Researcher: The target is a lectin from Pleurotus: MSYKFVVRVYQTNTNAFFKPVEASVYKAGTWANNDGEHILLLGYDTSAAIRLDAGSEHVVVFLGNHDKNVWCDIDTDIGGKSSAQLNMQYYDGQARERDRKKFQKSANITNKKARKFNVELVGDPSSHLLTANIIIH

The starting nanobody, numbered sequentially like the target, is: DVQLVESGGGLVQPGGSLRLSCAASESLSNIGAIAWYRQGPGEQRELVAVIALDGDAFYADSVKGRFTISRDNAKNMVYLLMSNLRPEDTAVYYCNRGDREPWGQGTQVTVSS

In silico complex, binder last:
């Protein structure tokens, strides 16, 4: 196990409560829950996804590493696909591969209901220990 | 372990303003997002505002337009500027890295005529 991401979720709204409903790893790693805290243990050159839902609203957050660097991404328009299916799109020349290679340390998106979502990665990639903060409005 | 210490609370009249401070024991660049929470008498603790590493701010509906969260990474400080205060803003205010232990002692804000 080569990288550890500690995932923290902040939700500021009172009319929706997003709950984790799906989590996946592309090749090597595992998701764990330690005292209410989401922990991702991730192998080299791969990525994982966690999906949170509130009724008909969805958000999926991707956390990965490549070439000793880390990246994150976020999406709300998932077209009925699983988090695993979406994660595969970052590889083998598929639609999201360029997004993985941007090495984003943060990303933002607004869904069709005007709800805002943010993800940020904090920490030095060389430490192999990162915090991922997910903010849901 | 990061320590966050709250200060700046006090007694203020309705319509008044107050600035709360949150001092961090290590670099805010290594911490990322920081949030202010509050707990009023007999109430559950609620999230008031969050500021992301890049400075984007997010607010509970009850304080939008009245409160401003900001960060000064060079000084390892996060601030909550509270304007147009109301009696229902009376609470102990806390800063934290999520809704989890450990919590500081907080700083009391009392809005009273």

Modeller: All structures and outcomes here are computed predictions, with none confirmed by experiment.

Researcher: The binder's Gly98, in CDR3, grazes target Tyr10. What does proline in its place do to affinity?

Modeller: It reduces predicted affinity, and no reliable pose emerges. Proline restricts the backbone and lacks an amide hydrogen, which may not suit a loop beside the target's strand.

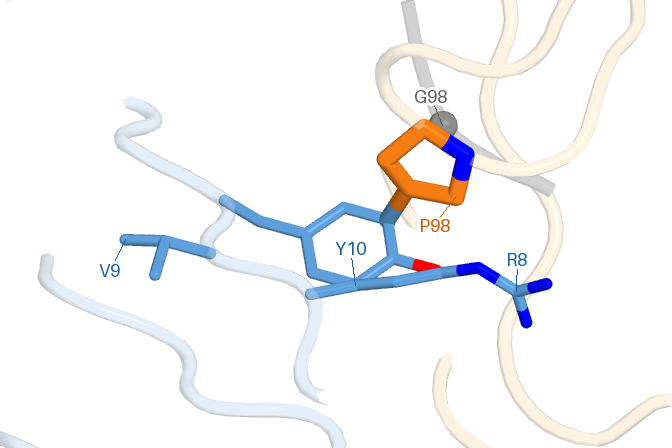
Proline in place of Gly98 near target Arg8 and Tyr10, with the old side chain gray, the new orange and the target blue. In every panel, a dashed line is a polar contact in that particular model; only those that persist from model to model count as bonds in the text.

Researcher: Phe58 in CDR2 rests against target Ile135 and His137. Imagine a variant with leucine instead. How does it compare?

Modeller: Predicted affinity is much higher, and this becomes the working design. Leucine keeps both contacts, while binder Asp56 gains a salt bridge to target Lys116, Asp61 a hydrogen bond to target Thr14, and Gly98 a backbone hydrogen bond to target Tyr10. The smaller side chain may let the nanobody settle better.

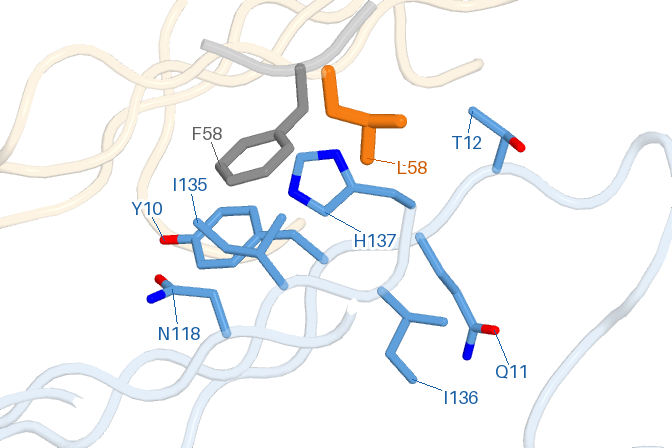
Leucine in place of Phe58, near target Ile135 and His137.

Researcher: Evaluate phenylalanine in place of Gly32 with tyrosine in place of Arg100. Gly32 in CDR1 skims target Glu120, Val122 and Asn133. Arg100 in CDR3 lies against target Glu37 and hydrogen-bonds to the backbone of Asp35 and Gly36.

Modeller: The variant is predicted to underperform badly, with no dependable pose. Crowding at 32 or the lost charge at 100 could be responsible.

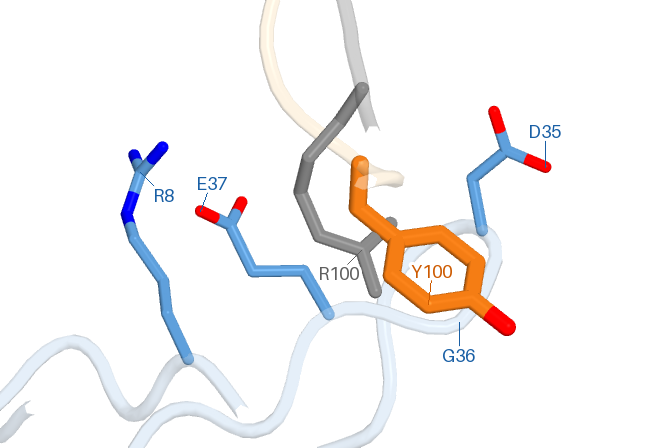
Tyrosine in place of Arg100, overlaid on the earlier design's pose, near target Asp35 and Glu37.

Researcher: Ser29 in CDR1 just brushes target Val122. How does phenylalanine there change affinity?

Modeller: It raises predicted affinity, so it joins the working design. The ring also only brushes Val122, leaving the gain unexplained by contacts.

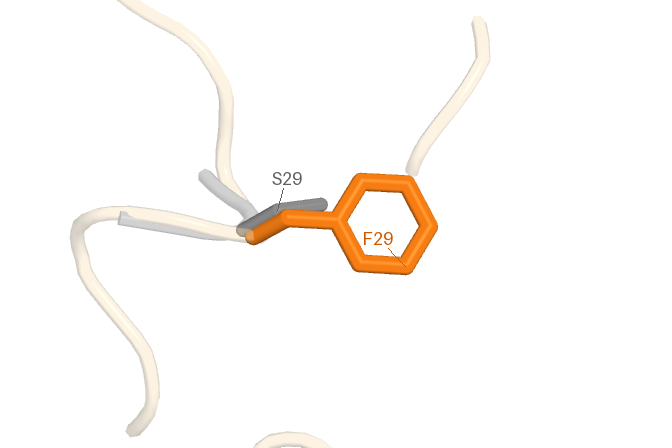
Phenylalanine in place of Ser29, with no target residue close enough to draw.

Researcher: Ala33 in CDR1 packs against target Tyr10 and Asn133, with a backbone hydrogen bond to Glu120. Leu58 now meets target Gln11, Thr12, Ile135 and His137. With leucine at 33 and lysine at 58, would binding suffer?

Modeller: Yes, severely in the prediction, and the pose becomes uncertain. Leucine may overfill alanine's space, or lysine may put a charge where nonpolar packing is needed.

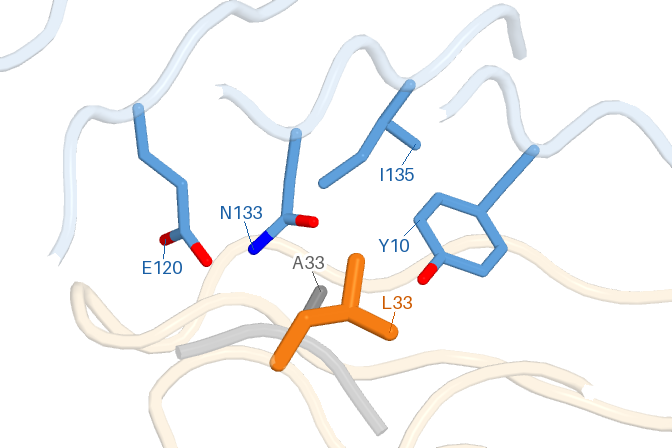
Leucine in place of Ala33, near target Tyr10, Glu120 and Asn133.

Researcher: Leu53 in CDR2 makes a backbone hydrogen bond to target Glu120. Would serine tighten or loosen the grip?

Modeller: It loosens the predicted grip greatly. Serine keeps that bond and adds another to Glu120, but binder Val50 loses target Ile135 as neighbouring contacts shift. Leucine's shape may help position the loop.

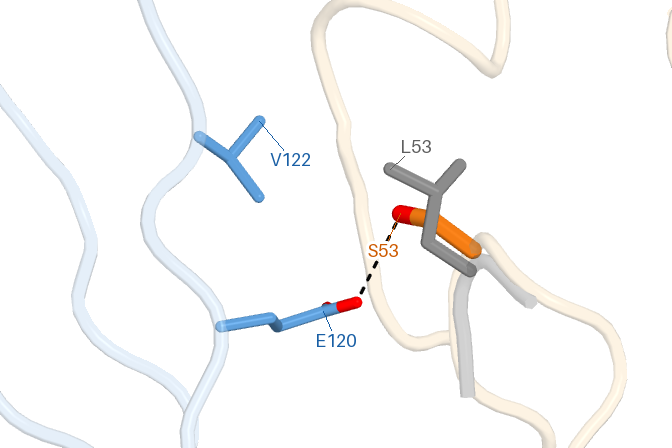
Serine in place of Leu53, near target Glu120 and Val122.

Researcher: What does methionine alone do in place of Gly32, which skims target Glu120, Val122 and Asn133?

Modeller: It sharply reduces predicted affinity and leaves no credible pose. As with phenylalanine, there may be too little room, or the loop may need glycine's flexibility.

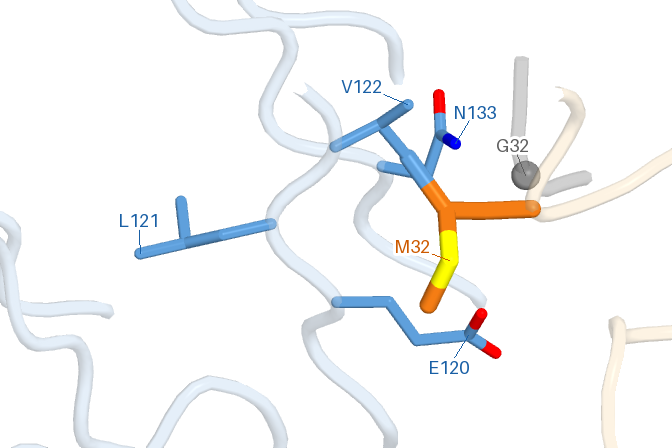
Methionine in place of Gly32, near target Glu120, Val122 and Asn133.

Researcher: Imagine tyrosine in place of Leu53, whose backbone bonds to target Glu120. How does affinity compare?

Modeller: It is predicted to be far lower. The bond survives, but binder Val50 again loses target Ile135, and binder Asp54 approaches the similarly negative Glu120. With both a smaller and a larger polar residue doing poorly, leucine's size and nonpolar character seem to matter.

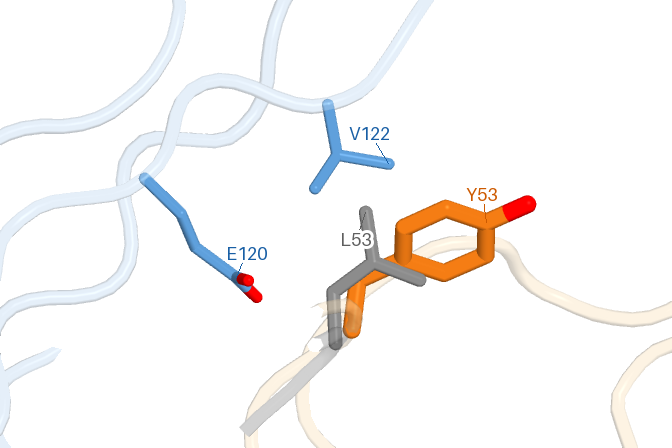
Tyrosine in place of Leu53, near target Glu120 and Val122.

Researcher: Arg97 in CDR3 lies against target Arg8, despite their like charges, and forms a backbone hydrogen bond with it. Evaluate glycine there.

Modeller: It is predicted to fall far short of the working design. Glycine makes backbone bonds to target Arg8 and Tyr10, but the packing on Arg8 disappears, as does binder Val50's contact with target Ile135. Arginine's packing and lesser backbone freedom probably outweigh the repulsion.

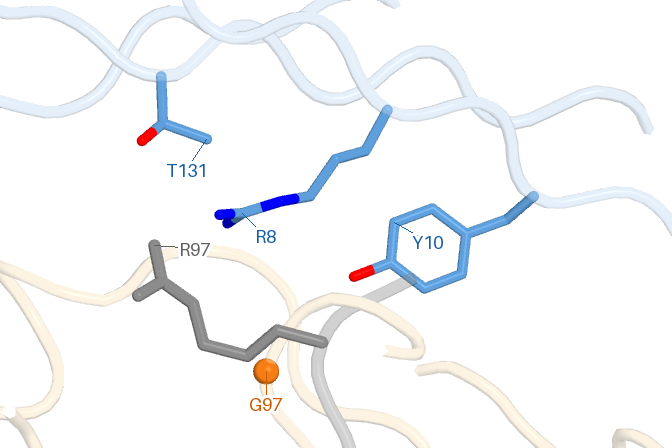
Glycine in place of Arg97, near target Arg8 and Tyr10.

Researcher: Leu58 contacts target Gln11, Thr12, Ile135 and His137, and Gly98's backbone bonds to target Tyr10. How do valine at 58 and proline at 98 change affinity?

Modeller: They lower predicted affinity steeply, with no trustworthy pose. Proline was unfavorable alone, so valine's share is unclear.

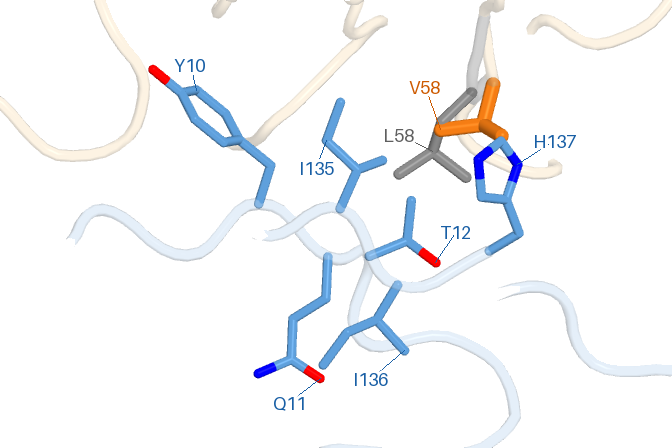
Valine in place of Leu58, overlaid on the earlier design's pose, near target Thr12, Ile135 and His137.

Researcher: Tyr59 in CDR2 grazes target Thr12, while Arg100 now forms a salt bridge with target Glu37. With valine replacing both, would binding suffer?

Modeller: Yes, heavily, by prediction. Val59 gains a backbone bond to Thr12, but Val100 hardly reaches target Arg8 or Glu37, and binder Asp54 nears target Glu120. Losing the arginine may contribute, though neither replacement is isolated.

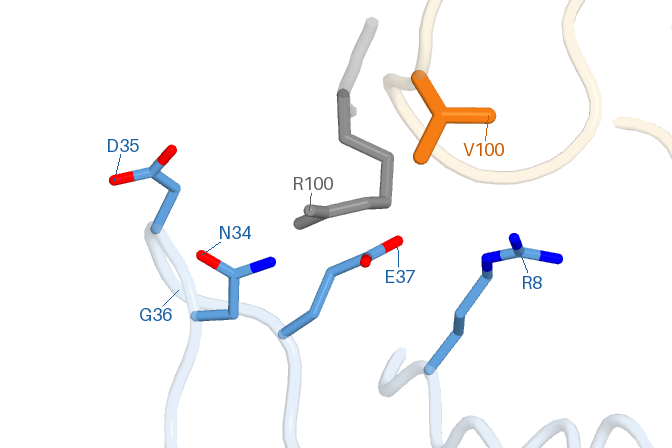
Valine in place of Arg100, near target Arg8 and Glu37.

Researcher: Would aspartate alone in place of Arg100, the partner of target Glu37, tighten or loosen the grip?

Modeller: It loosens the modelled grip. Aspartate bridges to target Arg8 but sits near the negative Glu37, and binder Val50 loses target Ile135. This acidic stretch seems to prefer a long, positive side chain.

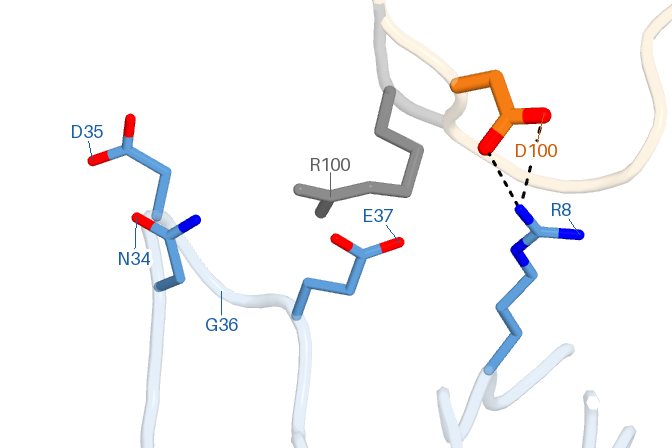
Aspartate in place of Arg100, near target Arg8, Asp35 and Glu37.

Researcher: Ala52 in CDR2 lightly touches target Asn118, Glu120 and Ile135, and Glu101 in CDR3 has no steady contact. What do asparagine at 52 and arginine at 101 do?

Modeller: They raise predicted affinity, and both enter the working design. Asn52 hydrogen-bonds to Asn118 and packs against Glu120 and Ile135, while Arg101 only brushes target Asp35. Binder Asp56 also gains a hydrogen bond to target His137. Asparagine plausibly fills a polar gap, but the credit belongs to the pair.

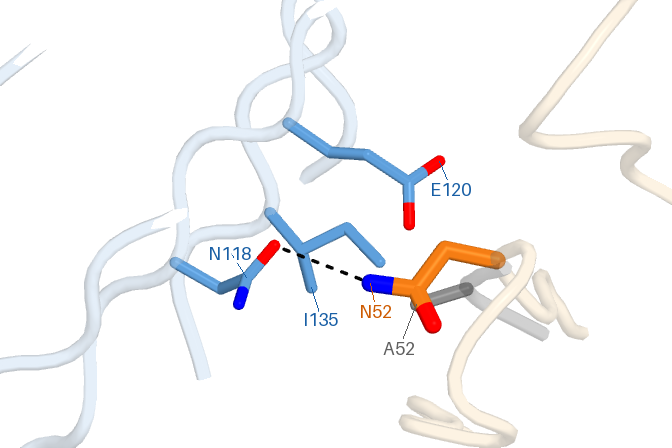
Asparagine in place of Ala52, near target Asn118, Glu120 and Ile135.

Researcher: Arg100 packs against target Arg8 and bridges to Glu37, and Arg101 brushes target Asp35. Imagine tryptophan at 100 and lysine at 101. How does affinity compare?

Modeller: It is predicted to be much lower. Tryptophan lies against Asp35 and Glu37, lysine finds no steady partner, and binder Gly98 loses its bond to target Tyr10. A bulky neutral ring may suit this acidic patch poorly, though lysine could contribute.

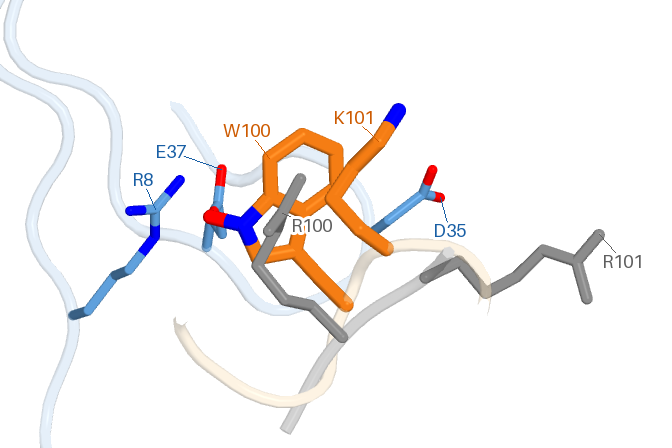
Tryptophan and lysine in place of Arg100 and Arg101, near target Arg8, Asp35 and Glu37.

Researcher: Asp56 in CDR2 hydrogen-bonds to target His137. Evaluate serine there.

Modeller: It is predicted to underperform by a wide margin. Serine holds no steady contact, and a new salt bridge from binder Arg101 to target Asp35 does not compensate. Aspartate's reach and charge probably suit the area around His137 and Lys116.

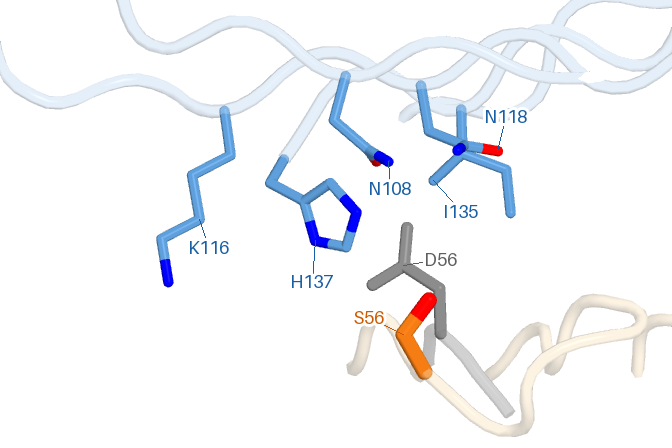
Serine in place of Asp56, near target Lys116 and His137.

Researcher: Phe29 grazes target Val122, and Arg101 grazes target Asp35. How do isoleucine at 29 and glycine at 101 change affinity?

Modeller: They leave predicted affinity about unchanged, so the working design stays. Isoleucine still grazes Val122, and glycine has no steady contact. Binder Arg100 loses its bridge to target Glu37 without evident cost, so that bridge alone cannot explain the preference for arginine at 100.

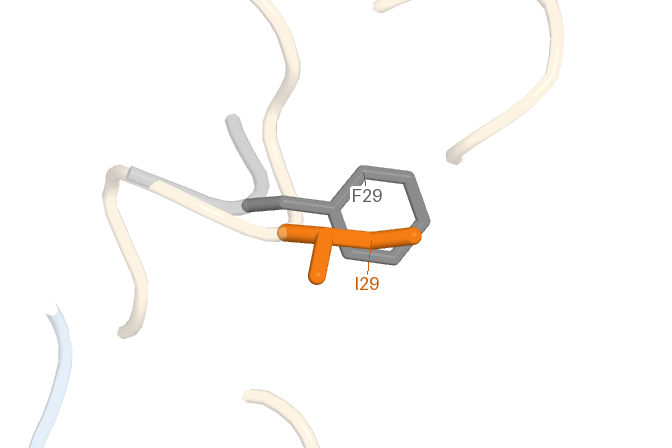
Isoleucine in place of Phe29, with no target residue close enough to draw.

Researcher: Which design is best overall?

Modeller: The one carrying Phe29, Asn52, Leu58 and Arg101, which has a confidently modelled interface and is predicted to bind far better than the start: DVQLVESGGGLVQPGGSLRLSCAASESLFNIGAIAWYRQGPGEQRELVAVINLDGDALYADSVKGRFTISRDNAKNMVYLLMSNLRPEDTAVYYCNRGDRRPWGQGTQVTVSS

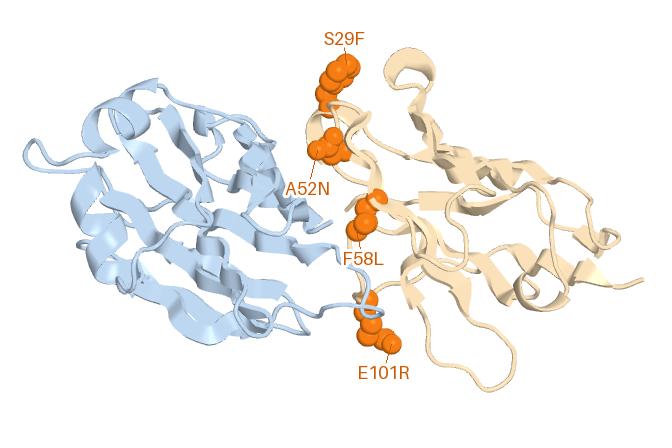
The final complex, with the target pale blue, the binder pale orange and the changed side chains as orange spheres.

Researcher: What does this target want from a binder?

Modeller: The predictions favor compact, nonpolar packing around target Tyr10 and Ile135, supplied by binder Ala33, Ala35, Val50 and Leu58, with leucine preferred to phenylalanine at 58. In CDR2 they favor leucine at 53 beside target Glu120, aspartate at 56 for His137, and probably asparagine at 52 for Asn118.

In CDR3, they favor Arg97 and Gly98 making backbone bonds to target Arg8 and Tyr10, and Arg100 near Glu37. A hydrophobic residue at 29 appears helpful, while 101 seems tolerant. They disfavor bulk at 32, proline at 98, serine or tyrosine at 53, and stripping the charged side chains from 56, 97 or 100. An extra hydrogen bond is no guarantee of improvement when the surrounding packing is lost.